Researcher: The target is a DUF2283 domain-containing protein from Chloroflexota, possibly just one domain of it. What is its site like?

Modeller: It is mostly strands and loops, with exposed hydrophobic side chains among charged ones, many of them acidic. All structures here are computed, and each binding change reflects how a prediction rates the interface, with nothing measured.

Researcher: The target sequence is: MEIKYDAKTDMMYIRFNNKKVHMNEVTADDSVVLDLAEDDTVVGIELISPSRYVDNVEEMAFRYTAKDAPAPGAGSTG

The starting antibody Fv is: VH: QVQLQQSGPEDVKPGASVKISCKASGYSFSKNSTMQNWVKQSPGKGLEWLAHIRGSGRTAYNPSLKSRATLTVDKSSSTVYLELRSLTSEDSSVYYCARERLRLEYGGMDYWGQGTTVTVSS VL: DIVMTQTPSSLPVSLGDQASISCRSSQSLLNVFDDDMLEWYLQKPGQSPKLLIYKASNRQSGVPDRFSGSGSGTDFTLKISRVEAEDLGIYYCFQSVTNPDTFGAGTKLELK

Structure prediction before any mutation:
């Protein structure tokens, strides 16, 4: 999963896979674009002007629990 | 059928202000993916990008305007205005408005108004 | 500011010729999305400019396929495979990667 942000245009793209984009779906205010492959899986998401609702577009947190990982707080390395 | 209709010619004196309009039809200024540009063309100098205004109201200006310009939008009439103040003979030009879409699959100023001639003469 | 240098300034042609116009930028036009933010515009006499090519190589809808754009980074080319009378006018390259956006000085495509 790859996230790109362009400060000049205030545009962000979140890409989930390398499938070819076949079509897109757009929210009524054009703030979110869903790129769809031919099989209707989501290829990526385009965010237009995310700085309007994201406090810091340069900071992200990723939290992950592996399928067989111990419970949160157990001291696992991941 | 996207169309951009600009206001008519202006003949003014040095030091005056002018307010040029650009009315859009066939799309909505309230969409987050639209941006209205202004481009100047002086005789013998080609094209110069001046400014843009986004659907959110955010603006960017070419420093060459020296803070003499203000872009505003009237969403109810789908009209963008460019106000130029403290005019000199160097401001005599044709002024174009142009639409741009901010989606990654598009690019460029894809529809242009007909231009507004401003003549500054003493 | 990014300086856009077009060559030649004037390009005399005969109808049916291939034409090639060069645009060089003082800095890379590549953005974070790996798009070259370079556009080509044609202005015919007495008309508003018209978008031909965006992101260096994509033809705008309604633009004939005899127009093609190529290049990346700082060096770009517009080619017309067979010049027609309706192609005459002034061609401008344009960058939108850095504020202020800037045009080249133009290339006049004219009959010999």

Numbering is sequential along each chain. Binder residues carry VH or VL, and unlabelled ones are the target's. What does the first round do to this initial reference?

Modeller: It combines VH S33A/R103Y with VL N31S. VH S33 hydrogen-bonds to D30, VH R103 hydrogen-bonds to N24 and touches V33, and VL N31 grazes D6. The result is a large predicted loss, with no reliable pose. Removing two hydrogen-bonding side chains may contribute.

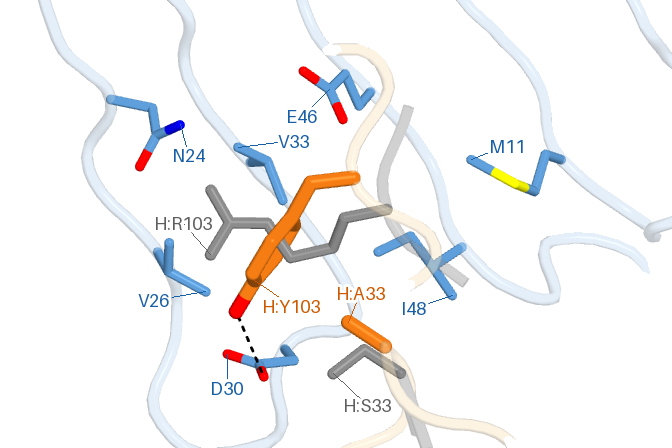
VH R103Y/S33A near N24, D30 and V33, with old side chains gray, new ones orange and target residues blue. Each close-up shows one of several predicted models, with close polar atoms joined by dashes; the text follows the consensus of the predictions, so the two can differ.

Researcher: What about VH S33V/L104E?

Modeller: Besides the serine's bond to D30, this alters VH L104, which lies against M11, Y13 and E46 and bonds to E46 through its backbone. A large predicted loss follows. Valine only touches D30, and glutamate just brushes N24. An acid probably suits neither the hydrophobic patch nor neighbouring E46.

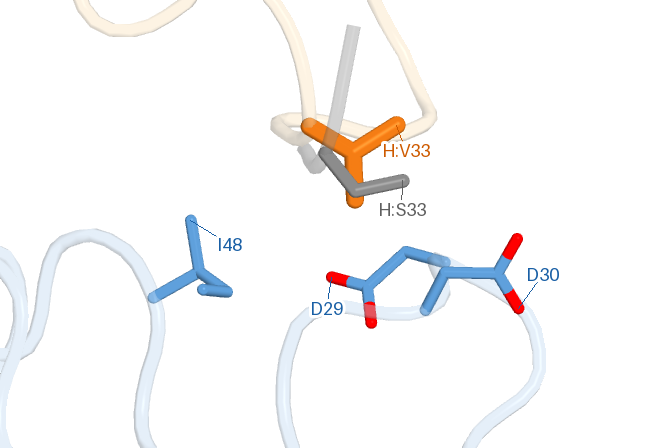
VH S33V with D29, D30 and I48.

Researcher: And VH S33I/R58I?

Modeller: VH S33 bonds to D30, while VH R58 salt-bridges D10 and hydrogen-bonds to S51. This is a predicted loss. The isoleucines reach D30, I48 and R52, but that packing apparently cannot replace the polar bonds.

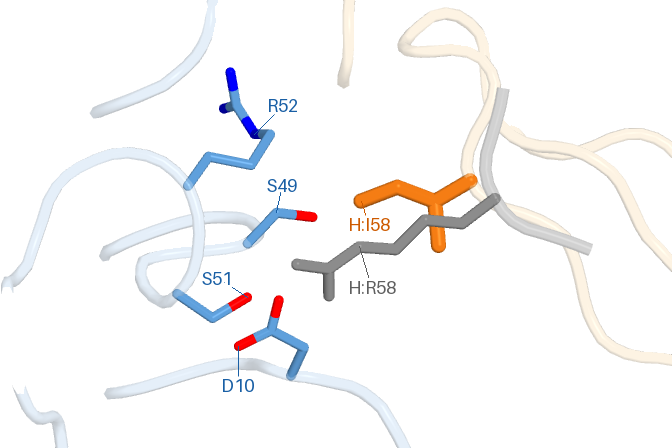
VH R58I with D10, S51 and R52.

Researcher: How does VH L102M with VL V32T/F33L fare?

Modeller: VH L102 skims M11 and E46, VL V32 rests on K4 and D6, and VL F33 spans K4, D6, M11, M12 and Y13. The predicted loss is large. Methionine meets M11 and threonine bonds to Y5 and D6, but leucine keeps only K4 and D6. Losing the ring's broad coverage is a likely cost.

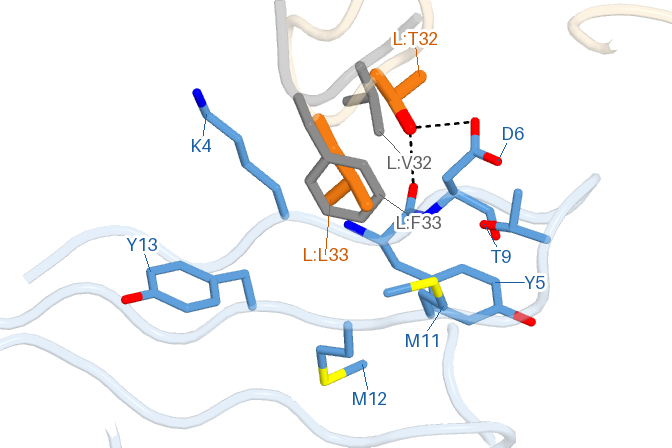
VL F33L/V32T with K4, D6, M11 and Y13.

Researcher: What happens with VH S33D and VL F33G/D34Q?

Modeller: These replace the serine bonded to D30, that same ring, and an aspartate paired with K4. They bring a large predicted loss and no dependable pose. Plausibly, the new acid repels D30 while the ring's packing and the salt bridge disappear.

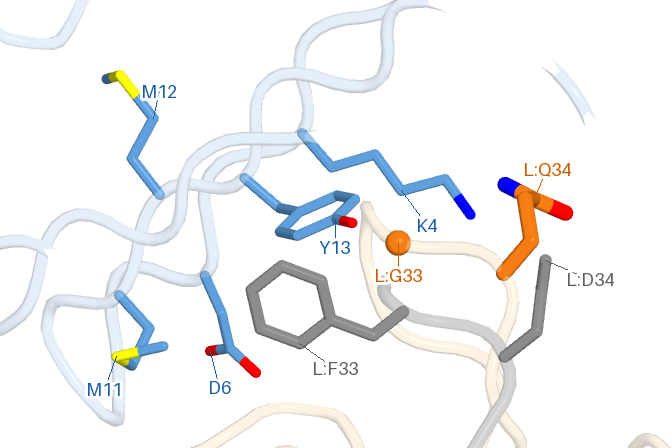
VL F33G/D34Q with K4, M11 and Y13.

Researcher: And VH F29I/R54M?

Modeller: VH F29 has no stable target contact, and VH R54 hydrogen-bonds to S49 and the T9 backbone. The pair gives a predicted gain and becomes the reference. Methionine settles against T9, and isoleucine still makes no lasting contact. VH N32 trades backbone bonds with D29 for contacts with S31 and S49, and VH R58 bonds to the A7 backbone. An uncharged side chain may fit better here, though neither mutation is tested alone.

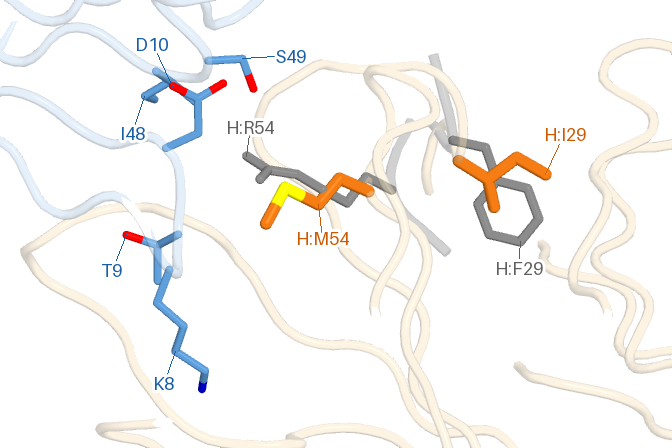
VH R54M/F29I with T9 and S49.

Researcher: What about VH R58V/R103Y with VL F33H?

Modeller: VH R58 holds A7 and D10, VH R103 now salt-bridges E46 and touches V33 and I48, and VL F33 covers the M11 patch. The outcome is a large predicted loss, with the pose unresolved. Dropping two salt bridges while making the ring more polar could explain it.

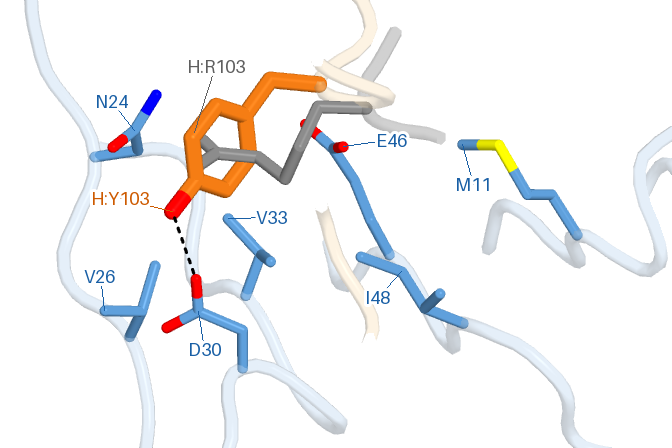
VH R103Y with V33, E46 and I48.

Researcher: And VH S56W with VL T98Q?

Modeller: VH S56 sits against R52, and VL T98 hardly reaches K8. The prediction is essentially unchanged, so the reference stays. Tryptophan adds a bond to S49, and glutamine remains peripheral. VH R58 loses its D10 salt bridge, perhaps offsetting the addition.

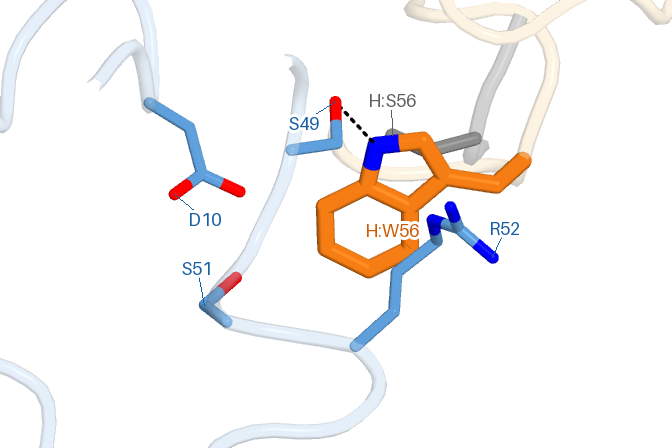
VH S56W with D10, S49 and R52.

Researcher: How about VH S56I with VL D34Y/S96R?

Modeller: VH S56 touches R52, VL D34 pairs with K4, and VL S96 bonds to K8 through its backbone. Together they yield a predicted loss. Isoleucine contacts S49 and R52, tyrosine merely leans on K4, and arginine keeps the backbone bond but puts positive charge beside K8. The poorer charge matching is a likely cause.

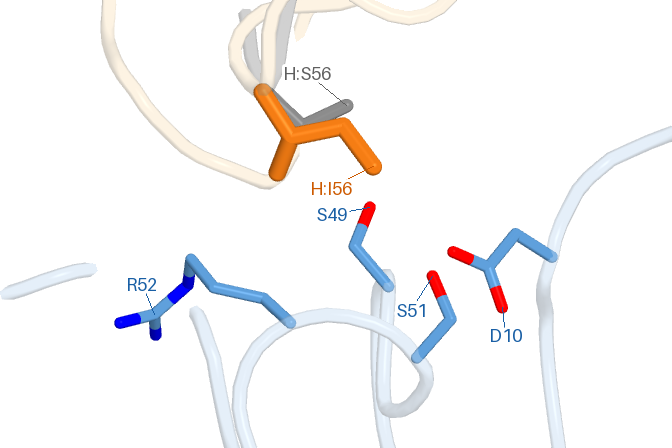
VH S56I with S49 and R52.

Researcher: What of VH E105G with VL F33Q/T98S?

Modeller: VH E105 hydrogen-bonds to N24, VL F33 covers the M11 patch, and VL T98 grazes K8. A predicted loss results. Glycine loses N24, glutamine only skims K4 and Y13, and serine changes little. The missing bond and aromatic packing may both matter.

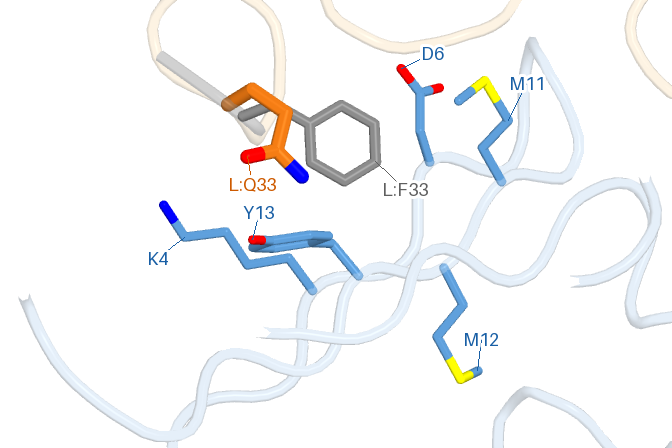
VL F33Q with K4, M11 and Y13.

Researcher: And VH G55S/L104D with VL V32L?

Modeller: VH G55 brushes R52, VH L104 lies on M11, Y13 and E46, and VL V32 meets K4 and D6. This time there is a large predicted loss and no trustworthy pose. As with glutamate earlier, an acid near E46 is suspect.

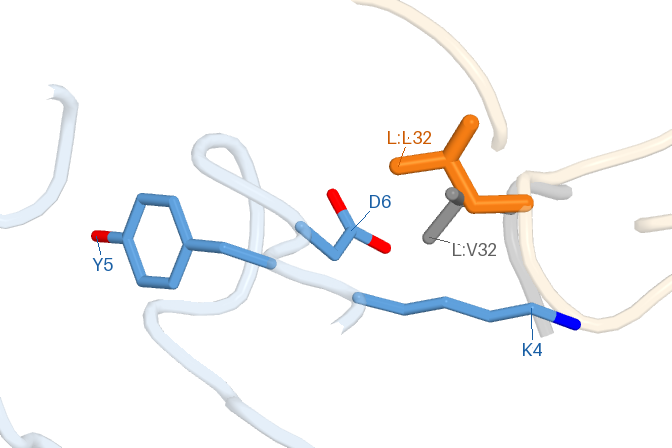
VL V32L with K4, Y5 and D6.

Researcher: What does VH S56Y with VL S96Y/N99W do?

Modeller: VH S56 touches R52, while VL S96 bonds to K8 and VL N99 rests against it. It comes out as a predicted loss. The VH tyrosine bonds to D10 and S51, and both VL rings contact K8, but the backbone bond to K8 goes. That may matter, though the contacts give no clear explanation.

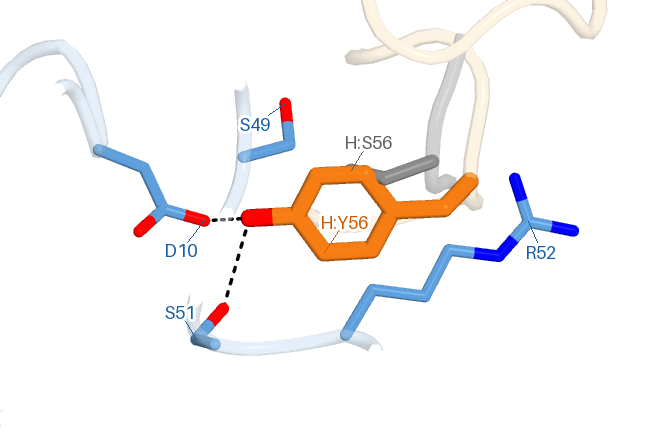
VH S56Y with D10, S51 and R52.

Researcher: And VH R58D with VL V32R/S96Y?

Modeller: VH R58 holds A7 and D10, VL V32 touches K4 and D6, and VL S96 bonds to K8. The predicted loss is large, and no pose is credible. Aspartate near D10 and arginine near K4 could both be repelled.

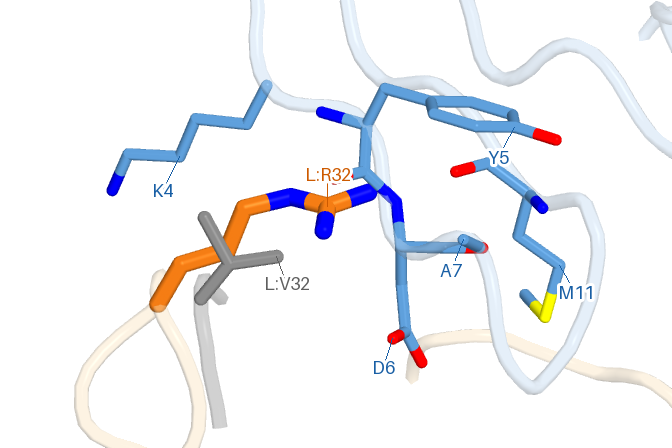
VL V32R with K4 and D6, the variant laid onto the earlier design's pose.

Researcher: How do VH M35I/L104R and VL N31D fare?

Modeller: VH M35 and VL N31 have no persistent contacts in the reference, while VH L104 covers M11, Y13 and E46. They produce a predicted loss. Arginine keeps E46 but leaves M11 and Y13 and approaches R15, aspartate sits near D6, and isoleucine stays out of contact. Lost packing and like charges probably contribute.

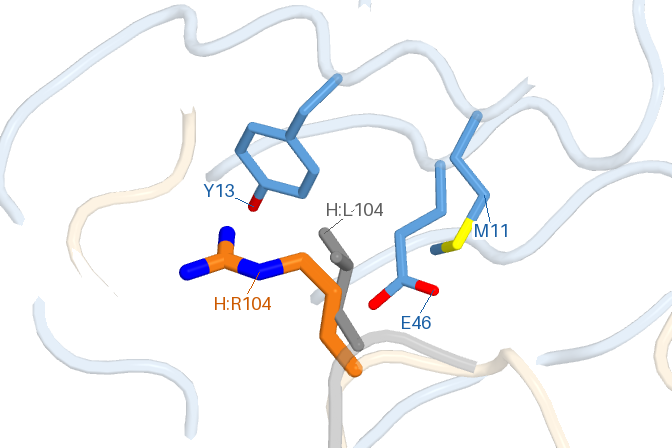
VH L104R with M11, Y13 and E46.

Researcher: What about VH N32I/Q36H with VL T98Q?

Modeller: VH N32 bonds to S31 and R52 and touches S49, VH Q36 has no steady contact, and VL T98 grazes K8. This is a predicted gain, and the new reference. Isoleucine nestles among D29, S31, I48 and R52 with a backbone bond to D29, although VH R103 loses its E46 salt bridge. The other two positions show no contact change, so the isoleucine's packing is the likeliest reason, without being isolated.

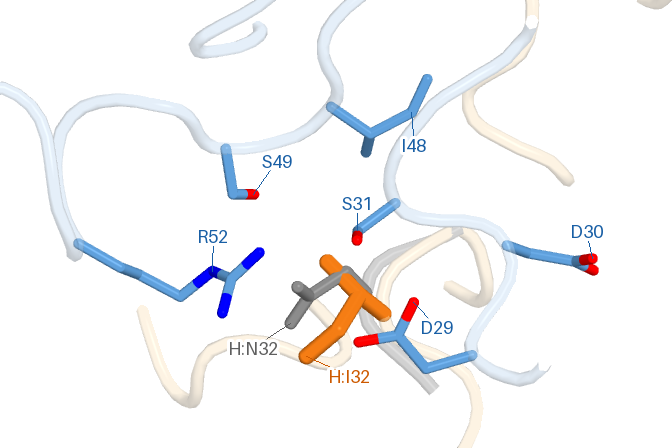
VH N32I with D29, S31, I48 and R52.

Researcher: And VH G55A with VL N99L?

Modeller: VH G55 now lacks a stable contact, and VL N99 rests on K8. The prediction holds about level, and the reference stays. Alanine adds no contact and leucine still touches K8, suggesting some tolerance at both positions.

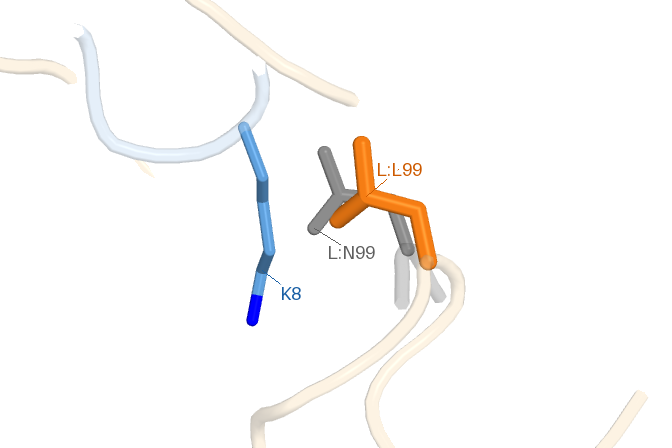
VL N99L with K8.

Researcher: Which design is best overall?

Modeller: The one carrying VH F29I/N32I/Q36H/R54M and VL T98Q. It is a predicted gain over the start, with moderate confidence in its interface.

Its sequence is: VH: QVQLQQSGPEDVKPGASVKISCKASGYSISKISTMHNWVKQSPGKGLEWLAHIMGSGRTAYNPSLKSRATLTVDKSSSTVYLELRSLTSEDSSVYYCARERLRLEYGGMDYWGQGTTVTVSS VL: DIVMTQTPSSLPVSLGDQASISCRSSQSLLNVFDDDMLEWYLQKPGQSPKLLIYKASNRQSGVPDRFSGSGSGTDFTLKISRVEAEDLGIYYCFQSVQNPDTFGAGTKLELK

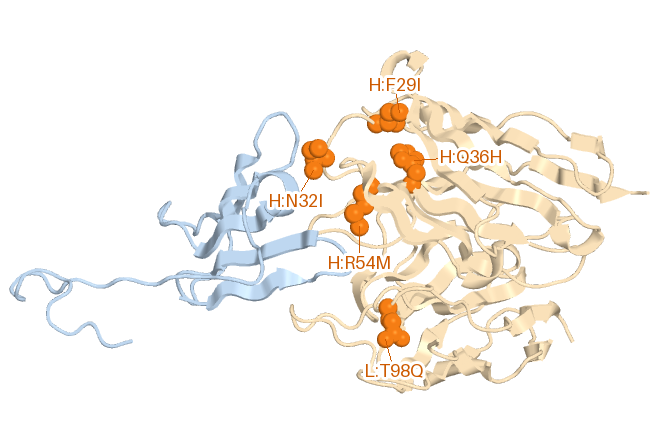
The final complex, with the target pale blue, the binder pale orange and side chains that differ from the start as orange spheres.

Researcher: So what does this target want from a binder?

Modeller: The predictions favor hydrophobic cover over M11 and Y13, from phenylalanine at VL 33 and leucine at VH 104. Around that, they favor polar partners: VH S33 for D30, VH R58 for D10, VH E105 for N24, VL D34 for K4, and VL D101 and the VL S96 backbone for K8. Both predicted gains include a hydrophobic replacement for a polar contact, VH M54 against T9 and VH I32 near I48.

They disfavor charge at VH 104, smaller or more polar residues at VL 33, replacing VH S33, R58 or R103, and like charges near D10, K4 or K8. Extra bulk at VH 56 shows no predicted benefit. Because every round combines mutations, these preferences for individual positions remain inferences.